The target was a DUF2442 domain-containing protein.

Target sequence: MTIKEQAYAIIDGFTETQLRGFIDLFSKYKPESHTPVYHVVAVVPHEDYTLTVTFRDGDKKLYDMRPLIDGERAFKPYAPLIDINLFMKAHVCGSVAWSDKIDIAPEELYENGIDITEKP

Starting minibinder sequence: SSFEYRITMSYLKHRGRKVAREELASGGVSEEEFERAFEAVIGVLGDFLKENPEYLSDPDLLLRVIVRVMIEVFSQ

Every structure and binding outcome below was predicted by computation, not measured.

In round 1, the binder was modified through Glu39 to Gln, Val44 to Phe and Arg68 to Ile, and its predicted affinity rose. In helix 2, Phe44 extended valine's contact with target Phe22 to Gly21 and Leu25, while position 39 stayed against target Pro31. In helix 4, Ile68 met target Ala7 and Ile11, whereas arginine had lacked a stable partner. Greater hydrophobic burial probably helped, although no edit was isolated. This design became the template, the basis for further edits.

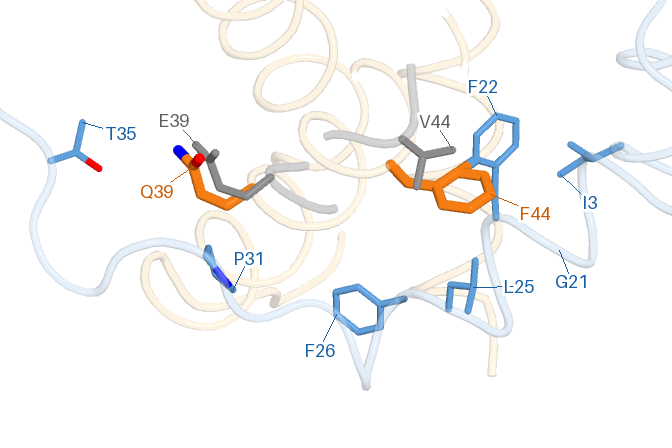
Binder edits Val44 to Phe and Glu39 to Gln (old side chains gray, new ones orange), with target Gly21, Phe22, Leu25 and Pro31 (blue). In every panel, a dashed line is a polar contact in that particular model; the text follows the consensus of the predictions, so the two can differ.

Under Thr8 to Ser, Arg15 to Tyr and Ala37 to Gly in round 2, predicted affinity went down sharply. In helix 1, Arg15 had formed a salt bridge with target Asp103 and a hydrogen bond to the Asp100 backbone; tyrosine retained only the contact with target Lys101. Gly37 nearly lost alanine's contact with target Phe26, and position 8 remained marginal. The lost charge pairing was a plausible cause, though glycine may also have loosened helix 2.

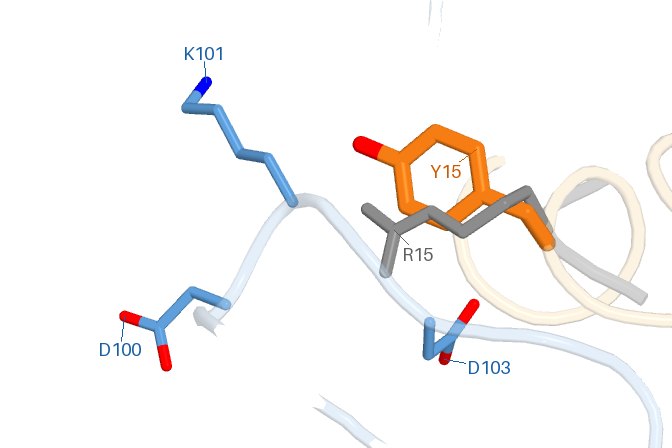
Arg15 to Tyr, with target Asp100, Lys101 and Asp103.

In terms of predicted binding, Gly43 to Glu in round 3 left the binder on par with the template. Glycine in helix 2 had only grazed target Tyr29, whereas glutamate lay against it and formed a hydrogen bond. The cost of desolvating a carboxylate may have offset that gain, and the edit was not kept.

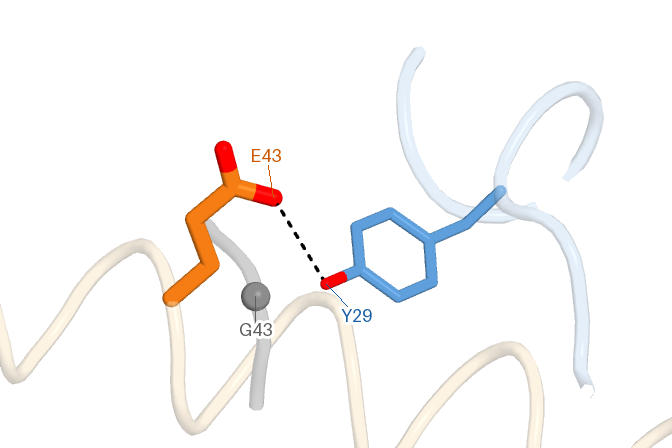
Gly43 to Glu, with target Tyr29.

Summed up in a word, the prediction for Asp60 to Glu in round 4 was neutral. Aspartate in helix 4 had no persistent target contact, and the longer glutamate merely brushed target Pro77. Keeping the same charge at a peripheral site apparently changed little, and the template stood.

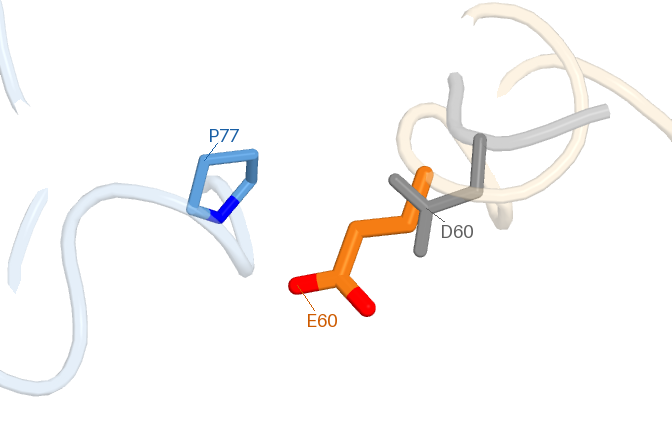
Asp60 to Glu, with target Pro77.

Round 5 modified the binder through Tyr5 to Phe, Gly43 to Glu and Arg64 to Gln, and its computed affinity rose. Position 64 exchanged target Ile10 for Ile3, Lys4 and Ala7, where neutral glutamine may have suited the lysine better than a positive arginine would. Glu43 now rested on target Leu25, binder Phe44 gained target Phe14, and position 5 stayed off the interface. Credit could not be assigned to one edit, and all three entered the template.

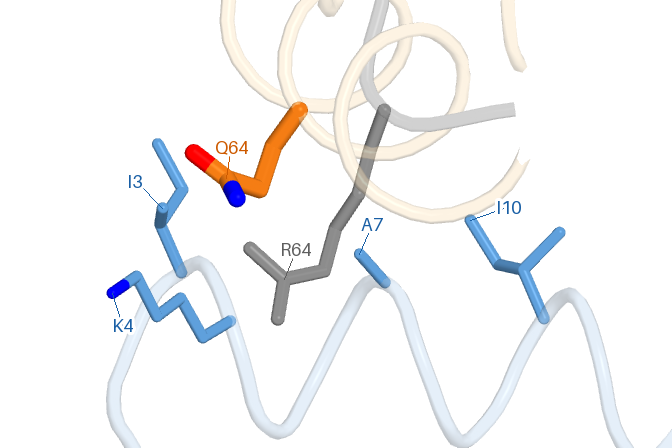
Arg64 to Gln, with target Ile3, Lys4, Ala7 and Ile10.

Under Arg36 to Asp and Gln39 to Asn in round 6, modelled affinity dropped steeply. Both original helix 2 residues had lain against target Tyr29, with Arg36 also covering Pro31, but their replacements only skimmed Pro31. Binder His14, Glu43 and Val65 lost contacts as well. The shorter side chains seemed unable to reach this target loop properly, and both edits were discarded.

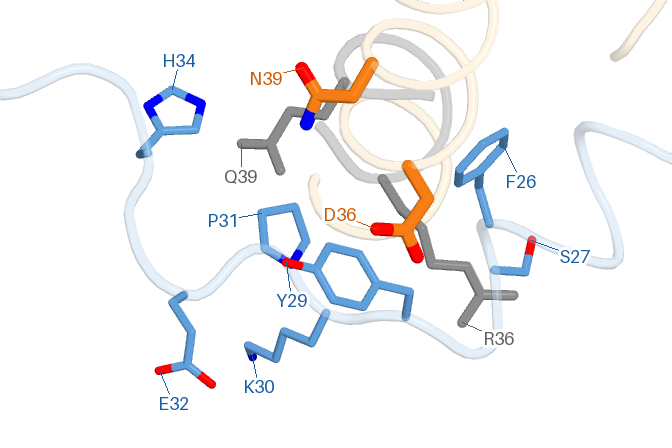
Arg36 to Asp and Gln39 to Asn, with target Tyr29 and Pro31.

For target binding, Ala40 to Val and Gln64 to His in round 7 were predicted to match the template. Position 40 traded target Phe26 for Phe22, Leu25 and Tyr29, while His64 kept target Ile3 and Lys4 but lost Ala7. Binder Arg36 and Phe74 picked up target Phe26 as binder Glu43 and Val65 shed contacts. The packing appeared merely redistributed, and neither edit was retained.

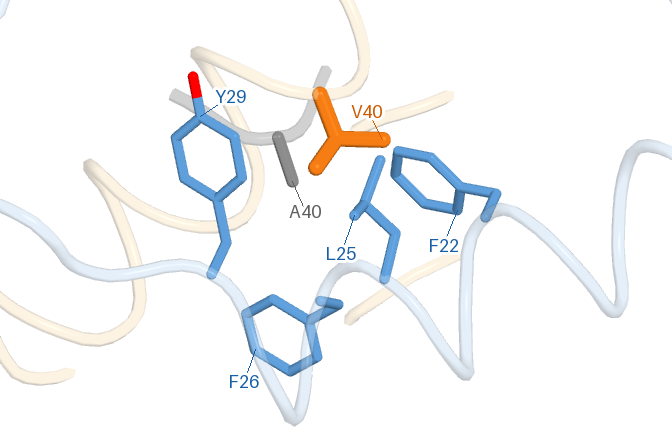
Ala40 to Val, with target Phe22, Leu25, Phe26 and Tyr29.

In a word, the prediction for Tyr11 to Leu, Tyr55 to Met and Pro59 to Ile in round 8 was worse. Positions 11 and 59 both kept target Phe75 but lost Pro77, although Leu11 reached target Ile104. Met55 preserved the contact with target Ile10. Despite some new packing elsewhere, hydrogen bonds to target Asn112 and Asp103 disappeared. The original rings may have fitted the target proline better than branched chains did, and the template was unchanged.

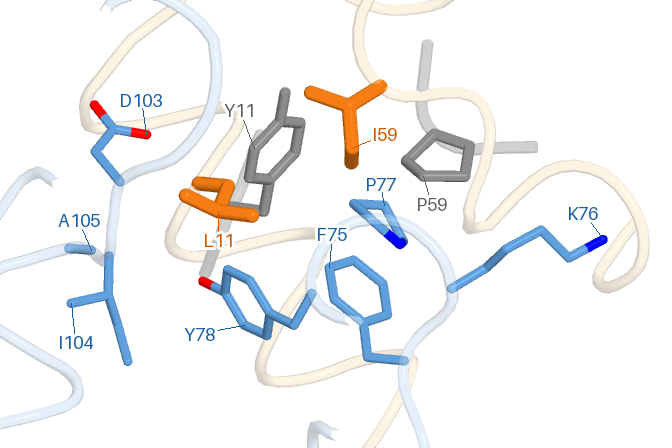
Tyr11 to Leu and Pro59 to Ile, with target Phe75, Pro77 and Ile104.

It was through Glu32 to Tyr that the binder was modified in round 9, and its predicted affinity rose. Glutamate in helix 2 had scarcely reached target Pro31, whereas tyrosine settled against it. Binder Arg36 also gained contact with target Phe26, including a hydrogen bond to its backbone. Aromatic rings associate favorably with proline, which probably contributed, and Tyr32 joined the template.

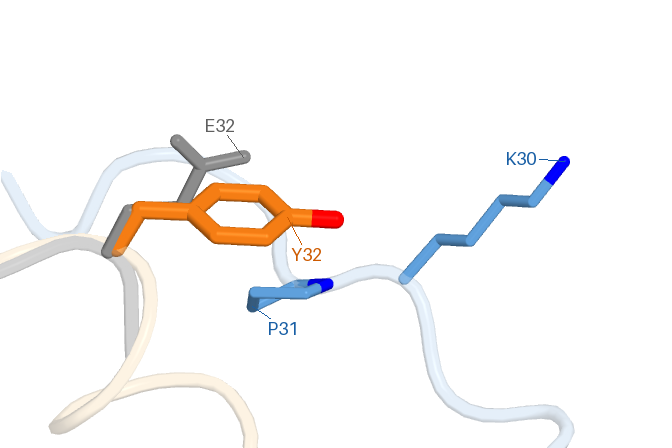
Glu32 to Tyr, with target Lys30 and Pro31.

Under Ser1 to Tyr, Asp60 to Asn and Leu61 to Met in round 10, computed affinity went down markedly. Leu61 in helix 4 had contacted Ile3, Gln6, Ala7 and Ile10 along a target helix; methionine lost Ile3. Binder Val69 switched from target Ile11 to Phe22, while position 1 remained unengaged and position 60 marginal. Losing leucine's shape or aspartate's charge may have mattered, but the contacts did not explain so large a fall. The edits were dropped.

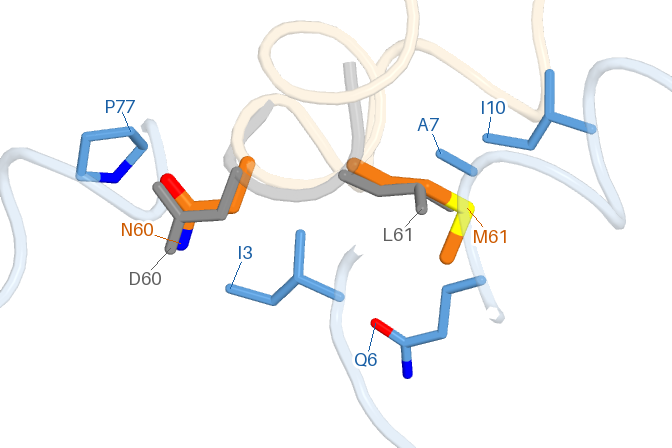
Leu61 to Met and Asp60 to Asn, with target Ile3, Gln6, Ala7, Ile10 and Pro77.

In terms of modelled binding, Val65 to Tyr in round 11 made the binder inferior to the template. Valine in helix 4 had nestled among target Ala7, Ile10 and Ile11. Tyrosine kept Ile11 and reached target Phe14 but gave up the others, and binder Val73 lost target Phe26. The ring was probably too bulky for this site and was not kept.

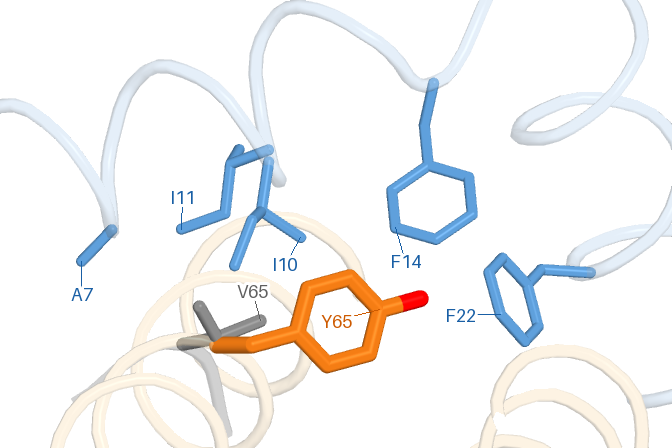
Val65 to Tyr, with target Ala7, Ile10, Ile11 and Phe14.

Put briefly, the prediction for Val65 to Leu in round 12 was far worse. Of valine's target partners, leucine retained only Ile11, and the distant binder His14 lost target Asp103 and Ile104. Together with the tyrosine result, this suggested that the site needed valine's compact, beta-branched shape and that hydrophobicity alone was insufficient. Val65 stayed.

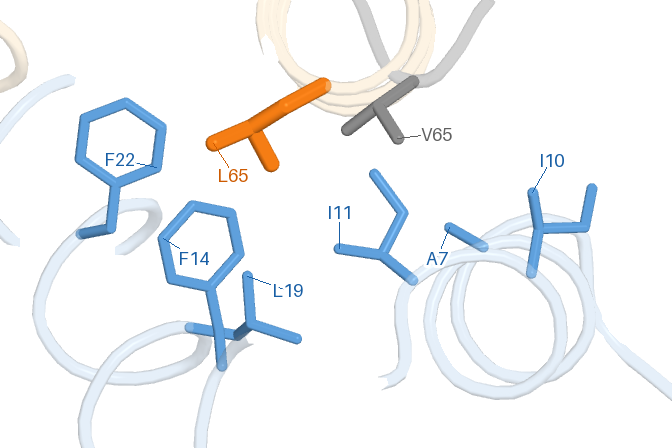
Val65 to Leu, with target Ala7, Ile10 and Ile11.

Round 13 altered the binder through Thr8 to Val, Ser57 to Lys and Ile68 to Arg, and its expected affinity fell. Val8 made fuller contact with target Phe75, Lys57 kept the backbone hydrogen bond to target Lys76, and Arg68 retained target Tyr8 and Ile11 while adding a hydrogen bond to Tyr8. These local contacts did not explain the decline. Placing a charge against a hydrophobic surface may have been costly, as may contacts lost by binder His14, Glu43 and Phe44. None of the edits was carried forward.

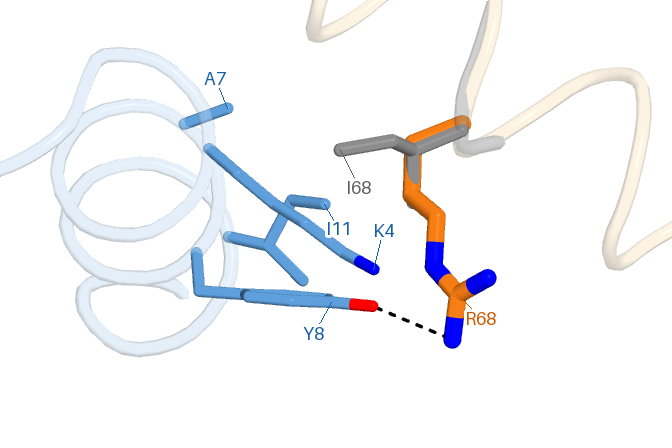
Ile68 to Arg, with target Tyr8 and Ile11.

Under Gln64 to Glu in round 14, predicted affinity held steady. The side chain stayed against target Ala7 and exchanged Lys4 for Ile3, while binder Arg6 lost its hydrogen bond to target Asn112. No salt bridge with target Lys4 appeared, which may be why the negative charge brought no benefit. The template kept Gln64.

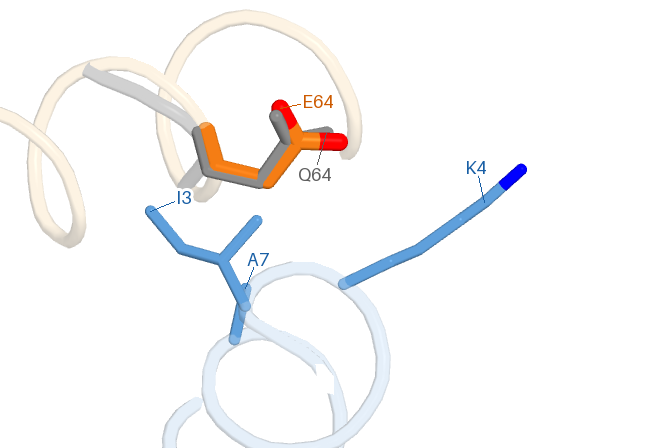
Gln64 to Glu, with target Ile3, Lys4 and Ala7.

In terms of computed binding, His14 to Phe and Asp60 to Glu in round 15 made the binder superior to the template. Histidine in helix 1 had hydrogen-bonded to target Asp103 and contacted Ile104 and Ala105. Phenylalanine gave up the bond but lay against all of these residues, plus target Ser95 and Pro106. Glu60 only grazed target Ile3 and had been neutral in round 4, so broader coverage by the ring was the likelier cause. Both edits were adopted.

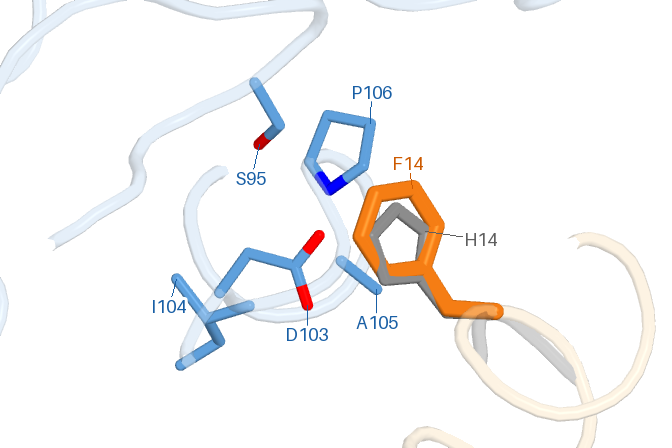
His14 to Phe, with target Ser95, Asp103, Ile104, Ala105 and Pro106.

In a word, the prediction for Phe14 to His in round 16 was worse. The hydrogen bond to target Asp103 returned, but contacts with Ser95 and Pro106 vanished, and binder Arg36 lost hydrogen bonds to the target backbone at Ser27 and Tyr29. Because Glu60 remained, this reversal isolated the benefit of phenylalanine, whose wider packing apparently outweighed histidine's polar bond. The template kept Phe14.

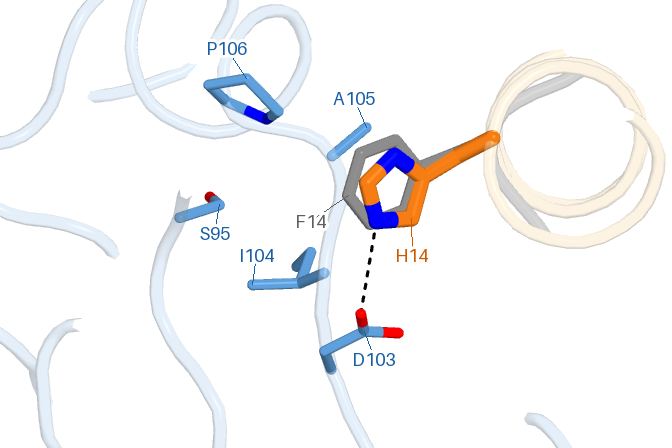
Phe14 to His, with target Ser95, Asp103 and Pro106.

In round 17, the binder was modified through Lys18 to Asn, and its predicted affinity fell. Lysine in helix 1 had formed a salt bridge with target Asp103, whereas the shorter, neutral asparagine found no lasting partner. A new hydrogen bond from binder Arg15 to the target Lys101 backbone seemingly failed to compensate, and Lys18 was retained.

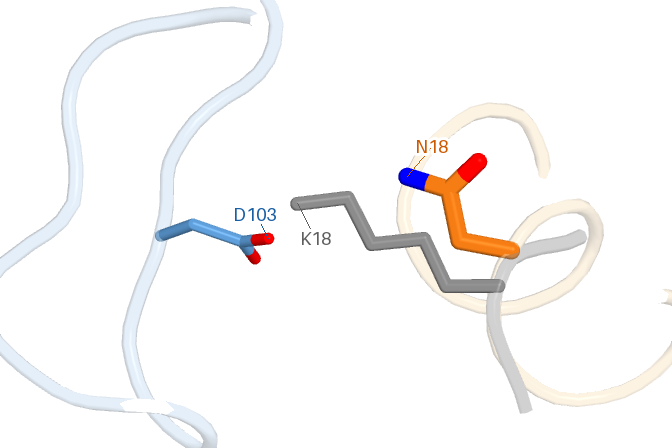
Lys18 to Asn, with target Asp103.

Under Phe14 to His, Tyr32 to Glu and Val69 to Leu in round 18, modelled affinity was about unchanged. His14 again lost target Ser95 and Pro106 while bonding to Asp103. Binder Glu32, however, kept target Pro31 and formed a backbone-to-backbone hydrogen bond with target Glu32, and Leu69 reached target Phe14 as well as Ile11. These gains, with rearranged contacts along helix 2, may have offset the reversal of two previously favorable edits. The template was not replaced.

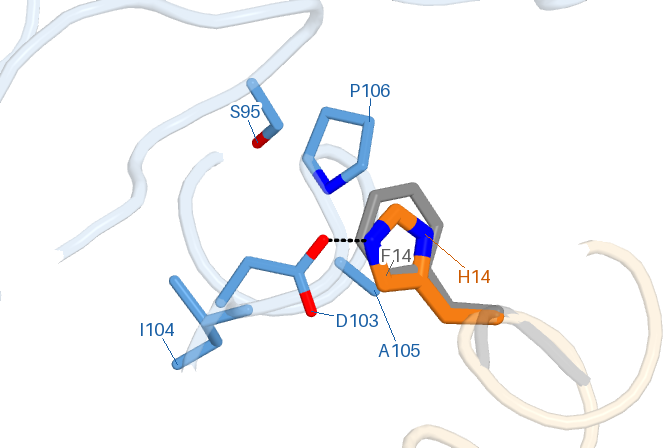
Phe14 to His, with target Ser95, Asp103, Ile104, Ala105 and Pro106.

The best design overall was the template from round 15, which was predicted to bind far better than the starting binder. It carried the new residues Phe5, Phe14, Tyr32, Gln39, Glu43, Phe44, Glu60, Gln64 and Ile68.

Final sequence: SSFEFRITMSYLKFRGRKVAREELASGGVSEYEFERAFQAVIEFLGDFLKENPEYLSDPELLLQVIVIVMIEVFSQ

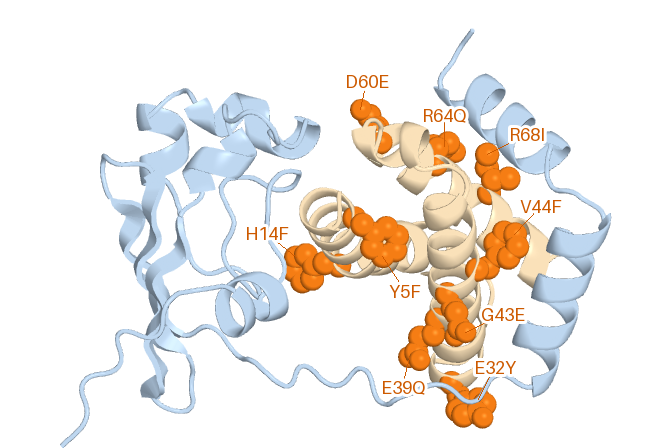
The whole final complex, with the target pale blue, the binder pale orange and the side chains that differ from the start as orange spheres.

In binder helix 1, the predictions favored phenylalanine at position 14, spread over target Ser95 and Asp103 through Pro106, with long, positive side chains at 15 and 18 paired with target Asp103. The best design also retained the salt bridge from binder Arg6 to target Glu108, which was never tested directly, and the rings of binder Tyr11 and Pro59 against target Phe75 and Pro77. In helix 2, the favored pattern was an aromatic residue at 32 against target Pro31, long polar residues at 36 and 39 reaching the same loop, and a large hydrophobic residue at 44 beside target Phe22. In helix 4, it was leucine at 61, compact valine at 65 and isoleucine at 68, lining the target helix from Ile3 to Ile11.

Single edits supported the preferences at binder positions 14, 18, 32 and 65, whereas the others were inferred from combined edits. The predictions disfavored enlarging position 65, shortening 36 and 39 together, and removing positive charge near target Asp103. They did not reliably reward an extra hydrogen bond, particularly one gained at the expense of close packing.